A tryptophan on a strand of the target, the transcription regulator PadR N-terminal domain-containing protein, was the landmark of this binding site. The site also held helices bearing tyrosines and glycines, a loop with adjacent prolines, and several basic side chains. The binder was a helical minibinder of 94 residues.

Target sequence: MPRSRKAREDRQSQWLKGVLDLAVLAALSREKSAYGYTLMASLAESGLDGIKGGTIYPLLSRLEDDGLVKSEWVTGDAGPPRKYFWLTPAGRAELAAGRDGWRAFSSTMTTALEG

Starting binder sequence: SNFLNLTEEEEKRSEDFYDLMLYYGEKDEELKKIAKEFFAIVDDEDEESLKKKLKLAKKFYKIFLEIFGDDGEVSEDTFEIFEEFIELIEKILQ

Predicted complex (target, then binder):
Amino acid sequence: MPRSRKAREDRQSQWLKGVLDLAVLAALSREKSAYGYTLMASLAESGLDGIKGGTIYPLLSRLEDDGLVKSEWVTGDAGPPRKYFWLTPAGRAELAAGRDGWRAFSSTMTTALEG
Amino acid sequence: SNFLNLTEEEEKRSEDFYDLMLYYGEKDEELKKIAKEFFAIVDDEDEESLKKKLKLAKKFYKIFLEIFGDDGEVSEDTFEIFEEFIELIEKILQ
């Protein structure tokens, strides 16, 4: 049996995998637009520290393929080109539905775990 | 566990490198495949994973130079970002 601290961290990581797309949509809703670095900072501000580029960029690509976000490369500043992302109308609708779904799911789980 | 333990400046330069991989990976199919393999290595916690990232970064930069090395539109800072990332990881693995 793993040590309790590592087991709790692993469990939370597994839970996050199931809702990280929703967290990203919410972060983009708070920002007019964001690129990977600023998006990770916004997630950290919500308490979701340690989300790495290797996780966030494939997720953003899938959200764009699904029509939930759009992107644009922006150049002209010092440093490399930056890829900015923002919600589409479909992305905003998915976020709204996801918020409702999460409230229902979390209420159910709270009842089940306390019941 | 963070094997790398990078400074804030080193983290910022690493993010610059990641953005370059994404950008030029959209311009060439071989570079795109290498970038996908690189980003699939999400764990920075061990030496083996870091060696794989280094190999892919070097392969990316070699092909980048073959395609874009004489392009007058590529800034000198771009070459520096690639080289600095590779040197950083080589130093960590030393």

All structures and binding effects described here were predicted by computation, and none was measured in a laboratory. Each trial altered the baseline, meaning the best design up to that point.

## Trial 1: Tyr23→Ile

Adding Tyr23→Ile to the binder was predicted to make binding much weaker. Tyr23, on the binder's first helix, had rested against the target's Trp73 and Pro81. With isoleucine, the binder could not be placed reliably, so there were no new contacts to interpret. Aromatic rings pair well with tryptophan and proline, and a shorter, branched side chain probably could not fill that role.

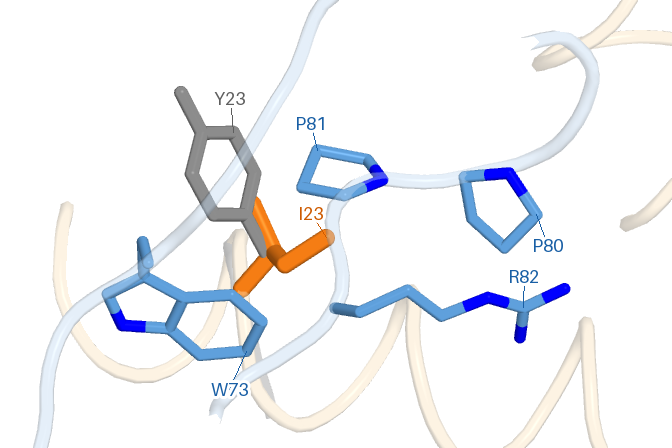
Tyr23→Ile laid onto the earlier design's pose near target Trp73, Pro80, Pro81 and Arg82, with the old side chain gray, the new one orange and target residues blue. Each close-up shows one of several predicted models, with close polar atoms joined by dashes; the text follows the consensus of the predictions, so the two can differ.

## Trial 2: Lys12→Ala

Computed against the baseline, Lys12→Ala was essentially flat for binding. The binder's Lys12 had put a positive charge near the target's Arg82, while alanine made no lasting contact. Separating like charges often helps, but a flexible lysine may have paid little for the encounter. The change was not kept.

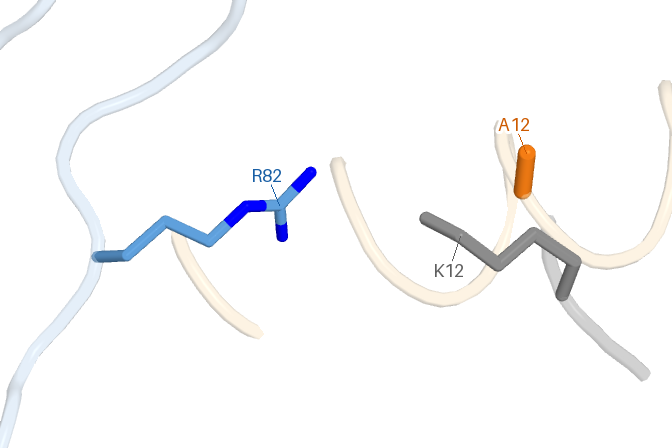
Lys12→Ala beside target Arg82.

## Trial 3: Glu15→Met

Glu15→Met greatly stabilized the modelled complex. On the first helix, glutamate had leaned only on the target's Met40. Methionine kept that contact and reached target Gly36, Tyr37, Gly53 and Tyr57. Glycines leave room on a helix surface, and a flexible, nonpolar side chain probably settled there without the cost of stripping water from a carboxylate. This design became the baseline.

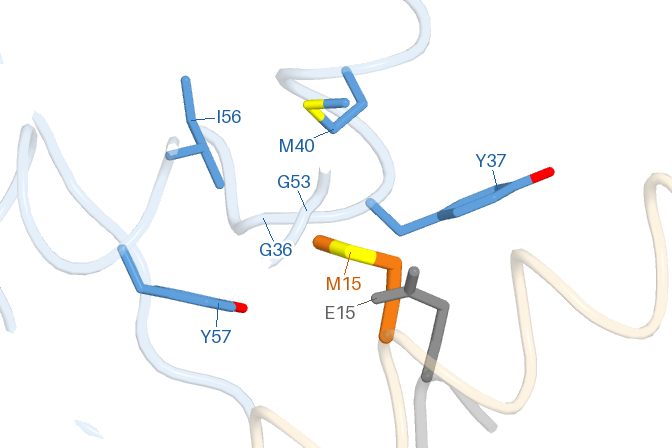
Glu15→Met among target Gly36, Tyr37, Met40, Gly53, Ile56 and Tyr57.

## Trial 4: Glu45→Asp

With Glu45→Asp, binding was expected to be about the same. In a binder loop, Glu45 had only grazed the target's Lys52, whereas aspartate formed a salt bridge with it. Charge pairs on loops compete with water and restrict motion, which may have cancelled the benefit. Glu45 stayed.

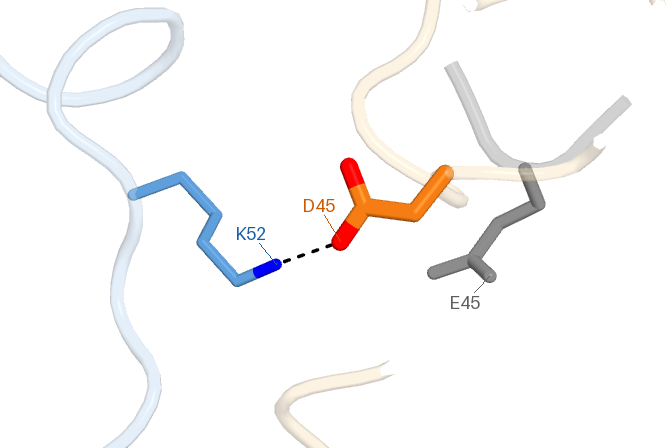
Glu45→Asp beside target Lys52.

## Trial 5: Leu22→Glu

Against the baseline, the computed effect of Leu22→Glu was negative for binding. Leu22, on the first helix, had covered the target's Tyr57 and Trp73. Glutamate retained Trp73 and formed a salt bridge with target Lys83, but lost Tyr57. Elsewhere, binder Asp19 met target Trp73, and binder Leu20 met target Pro81. In this setting, those gains apparently did not repay the lost nonpolar packing, and the baseline stood.

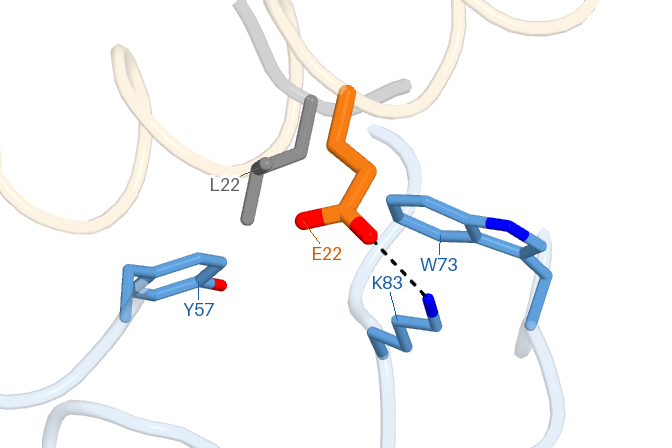
Leu22→Glu with target Tyr57, Trp73 and Lys83.

## Trial 6: Asp19→Lys + Ile81→Met

Asp19→Lys + Ile81→Met was predicted to destabilize the complex severely. The binder's Asp19 had hydrogen-bonded to target Tyr57, and its Ile81, on the fourth helix, had touched target Pro80. The variant had no dependable pose and was dropped. A positive charge near the target's Arg82 and Lys83 was a plausible cause, although the effects of the two changes could not be separated.

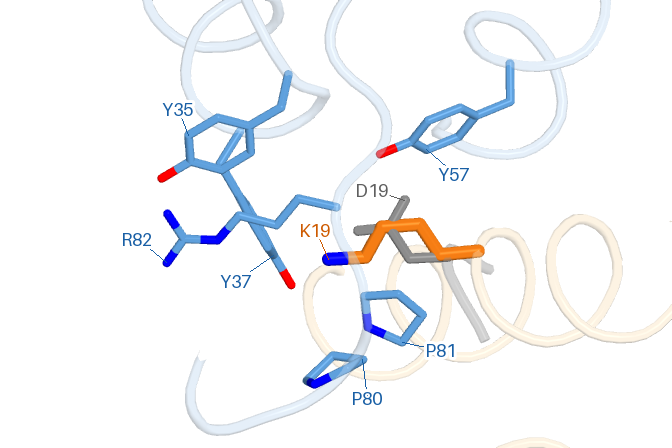
Asp19→Lys near target Tyr35, Tyr37, Tyr57, Pro80, Pro81 and Arg82.

## Trial 7: Leu20→Phe + Asp44→Arg

Adding Leu20→Phe + Asp44→Arg made predicted binding weaker. On the first helix, phenylalanine extended leucine's contact with target Pro80 to Pro81. In the binder's loop, arginine gave up the contact Asp44 had made with target Lys52. Binder Val42 also gained target Gly54 and Pro58, while binder Ile81 left Pro80. Repulsion from the lysine or crowding at the prolines could have been responsible, and neither change was kept.

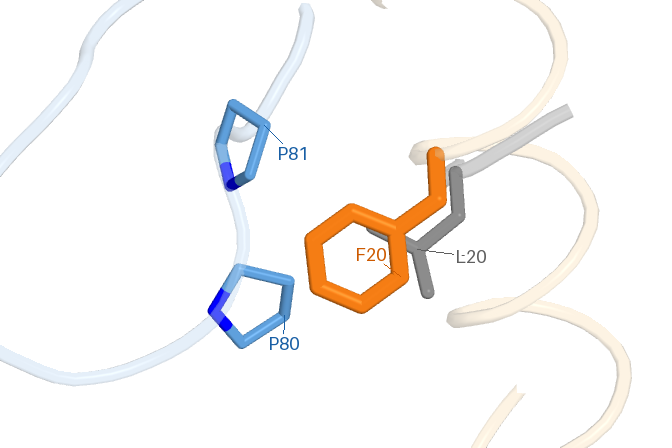
Leu20→Phe against target Pro80 and Pro81.

## Trial 8: Asp19→Met + Leu22→Ile

Computed against the baseline, Asp19→Met + Leu22→Ile was strongly negative for binding. Isoleucine preserved leucine's contacts with target Tyr57 and Trp73. Methionine lay against target Tyr57, Trp73, Arg82 and Lys83, but lacked aspartate's hydrogen bond to Tyr57. Packing was probably a poor substitute for an acidic group in these basic surroundings, though isoleucine's lower helix preference may also have mattered. The pair was discarded.

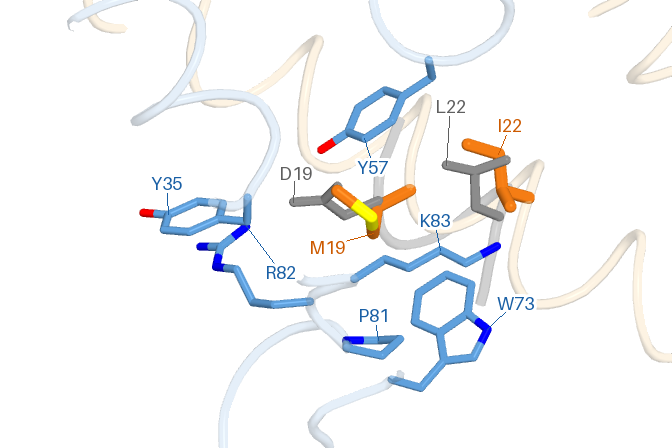
Asp19→Met + Leu22→Ile near target Tyr57, Trp73, Arg82 and Lys83.

## Trial 9: Tyr18→Leu + Ile81→Asn

Tyr18→Leu + Ile81→Asn left the predicted stability of the complex about unchanged. On the first helix, leucine touched target Gly53 and Tyr57 as tyrosine had, suggesting that a nonpolar side chain could stand in for the ring. Asparagine only brushed target Pro80, where isoleucine had packed, so that contact seemed to contribute little. The baseline was retained.

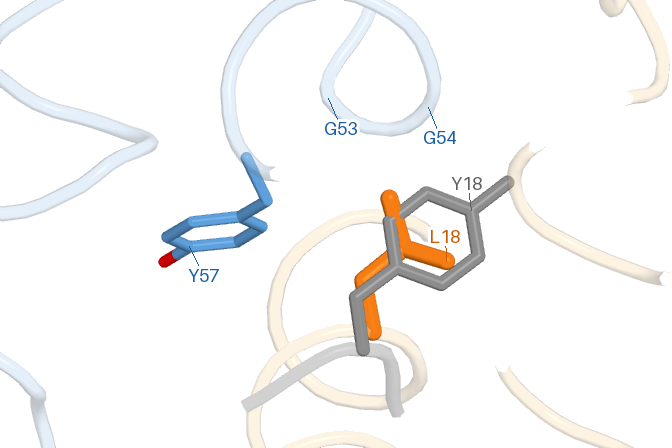
Tyr18→Leu beside target Gly53, Gly54 and Tyr57.

## Trial 10: Phe3→Leu

Adding Phe3→Leu was expected to make no real difference to binding. Neither side chain, in a loop near the binder's amino terminus, held a steady contact with the target. Binder Leu20 picked up target Pro81 without evident benefit, and Phe3 stayed.

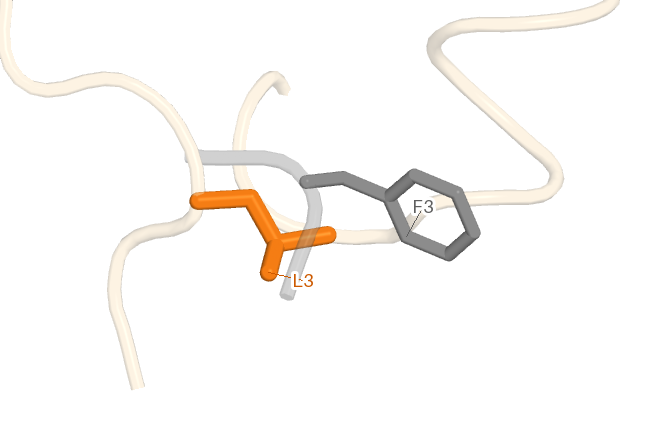
Phe3→Leu, with no target residue close enough to be drawn.

## Trial 11: Lys12→Met + Tyr23→Val

Relative to the baseline, the computed outcome of Lys12→Met + Tyr23→Val was sharply negative for binding. Lys12 by now touched target Tyr37, and methionine kept that contact while removing the charge near target Arg82. Valine still met target Trp73 and Pro81 but, unlike tyrosine, fell short of Thr75. Binder Asp16 and Leu20 also came away from target Pro80, despite new packing elsewhere along the helix. Together with trial 1, this pointed to the missing ring, although methionine could have shared the blame. Both changes were dropped.

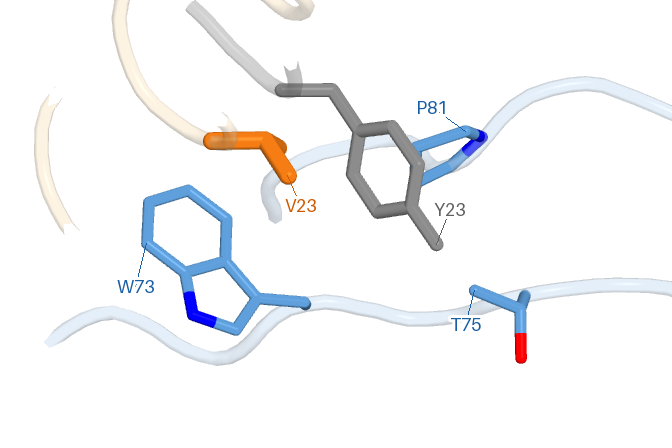
Tyr23→Val with target Trp73, Thr75 and Pro81.

## Trial 12: Glu8→Pro + Val42→Ala

Glu8→Pro + Val42→Ala stabilized the modelled complex. Proline, early in the first helix, skimmed target Tyr37 just as glutamate had. In the binder's loop, valine had grazed target Thr55, and alanine grazed Gly54 instead. The clearest difference was next door, where binder Asp43 gained a hydrogen bond to target Thr55. The smaller alanine may have let the loop settle, or proline may have steadied the start of the helix. Neither was tested alone, and both entered the baseline.

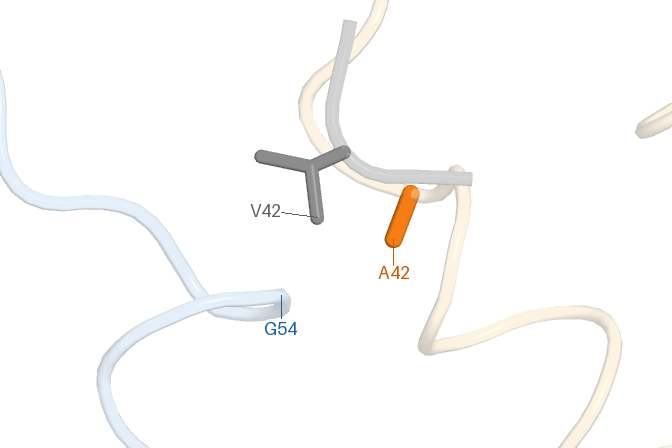
Val42→Ala near target Gly54, with the old binder laid onto the new pose.

## Trial 13: Leu4→Ser + Leu22→Glu

With Leu4→Ser + Leu22→Glu, binding was predicted to be weaker. Leu4, in the binder's opening loop, had made no stable contact, and serine only brushed target Lys52. Glu22 lay against target Tyr57 and Trp73 like the leucine before it, this time without a salt bridge. An unpartnered charge against aromatic rings probably cost more than was returned by new packing from binder Asp19, Leu20 and Phe39, though serine's share was unknown. The baseline stood.

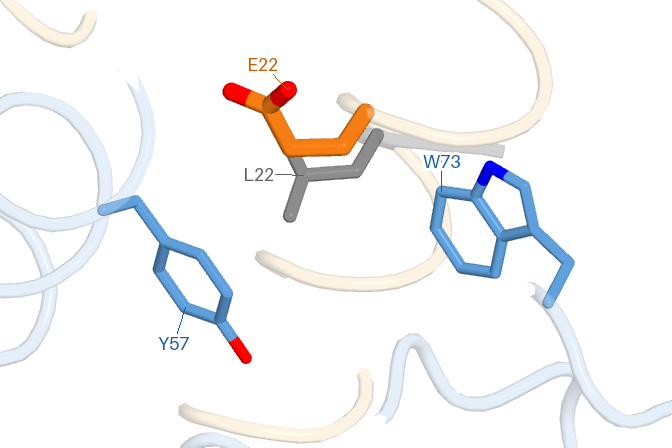
Leu22→Glu against target Tyr57 and Trp73.

## Trial 14: Pro8→Ile + Asp16→Glu

Computed against the baseline, Pro8→Ile + Asp16→Glu was heavily negative for binding. Isoleucine, like proline, hardly reached target Tyr37. Further along the first helix, glutamate kept aspartate's contact with target Pro80 but lost its salt bridge to Arg82. Binder Leu20 shifted from target Pro80 to Pro81, binder Asp19 met target Trp73, and binder Glu11 paired with target Lys52. The longer acid may have fitted poorly, or the helix may have missed its proline, but the contacts did not clearly explain so large a loss. Neither change was kept.

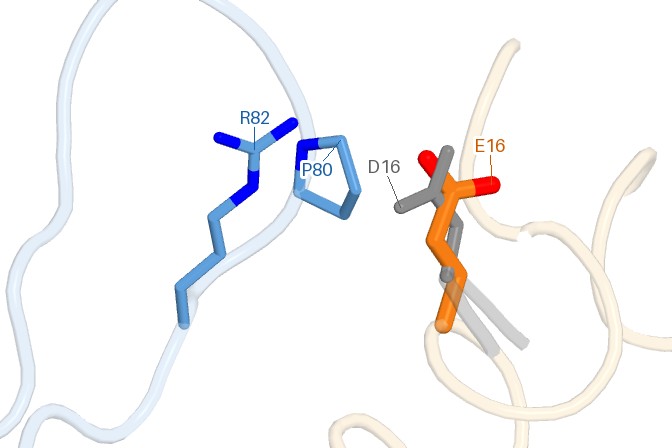
Asp16→Glu beside target Pro80 and Arg82.

## Trial 15: Lys12→Ala + Leu22→Glu

Lys12→Ala + Leu22→Glu was predicted to stabilize the complex, and the pair joined the baseline. Lys12 had touched target Tyr37 with its charge near Arg82, whereas alanine nestled against both Tyr37 and Met40. Glu22 kept leucine's packing on target Tyr57 and Trp73, adding a hydrogen bond to Tyr57 and a salt bridge to Lys83. Binder Glu9 gained a hydrogen bond to target Tyr37, and binder Pro8 reached target Asp49. In exchange, binder Met15 left Tyr37, and binder Asp16 and Leu20 left target Pro80.

Context mattered here: Ala12 had been neutral in trial 2, and designs with Glu22 had fared worse in trials 5 and 13. Perhaps the small alanine let the helix reseat so that glutamate could satisfy its polar needs while still covering the rings. The credit belonged to the combination.

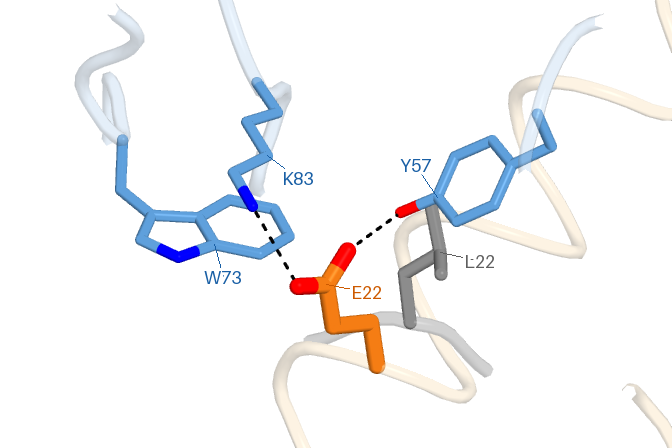
Leu22→Glu among target Tyr57, Trp73 and Lys83.

## Trial 16: Ala12→Met + Tyr18→Arg

Adding Ala12→Met + Tyr18→Arg was expected to make binding far weaker. Methionine kept alanine's contact with target Tyr37 but lost Met40. Arginine kept tyrosine's contact with target Tyr57 but lost Gly53 and Gly54. Binder Pro8 and Glu9 also released target Asp49 and Tyr37, respectively. Bulk at binder position 12 may have lifted the helix, and arginine probably suited the glycine patch poorly. The pair was rejected.

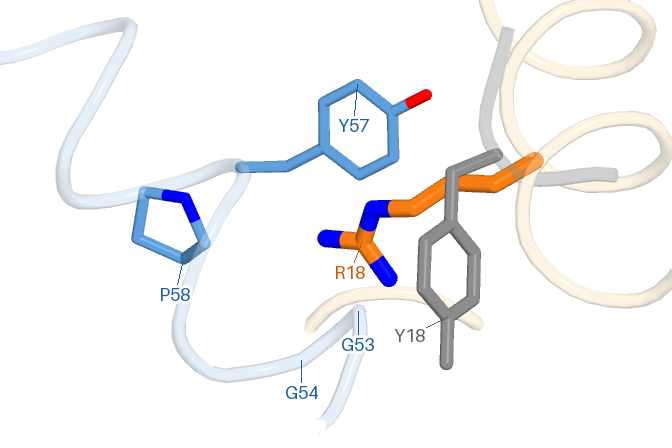
Tyr18→Arg near target Gly53, Gly54, Tyr57 and Pro58.

## The final design

The best design came from trial 15 and carried Glu8→Pro + Lys12→Ala + Glu15→Met + Leu22→Glu + Val42→Ala. Its predicted binding was far better than that of the starting design, and its interface was modelled with confidence.

Final binder sequence: SNFLNLTPEEEARSMDFYDLMEYYGEKDEELKKIAKEFFAIADDEDEESLKKKLKLAKKFYKIFLEIFGDDGEVSEDTFEIFEEFIELIEKILQ

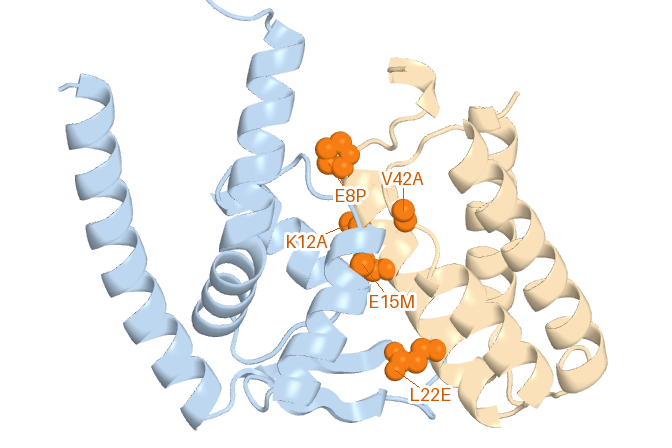
The whole final complex, with the target pale blue, the binder pale orange and the side chains that differ from the start as orange spheres.

## What this target wanted from a binder

The predictions favored an interface carried by the binder's first helix. The clearest gain came from a flexible, nonpolar methionine at position 15, lodged among target Gly36, Met40, Gly53, Ile56 and Tyr57. An aromatic side chain was favored at binder position 23, against target Trp73 and Pro81, while position 18 appeared to accept tyrosine or leucine. Paired changes suggested keeping the binder's Asp19, which hydrogen-bonded to target Tyr57. Glutamate at binder position 22 was favored only alongside a small Ala12, when it engaged both Tyr57 and Lys83 of the target. Binder Pro8 and Ala42 were also favored together, accompanied by a hydrogen bond from the binder's Asp43 to target Thr55.

The predictions argued against short, branched side chains at binder position 23 and a poorly partnered acid at 22. With less certainty, because the changes came in pairs, they also disfavored positive charge at 18, 19 or 44, methionine at 12 or 19, and a longer acid at 16. An extra salt bridge alone was not enough to improve predicted binding.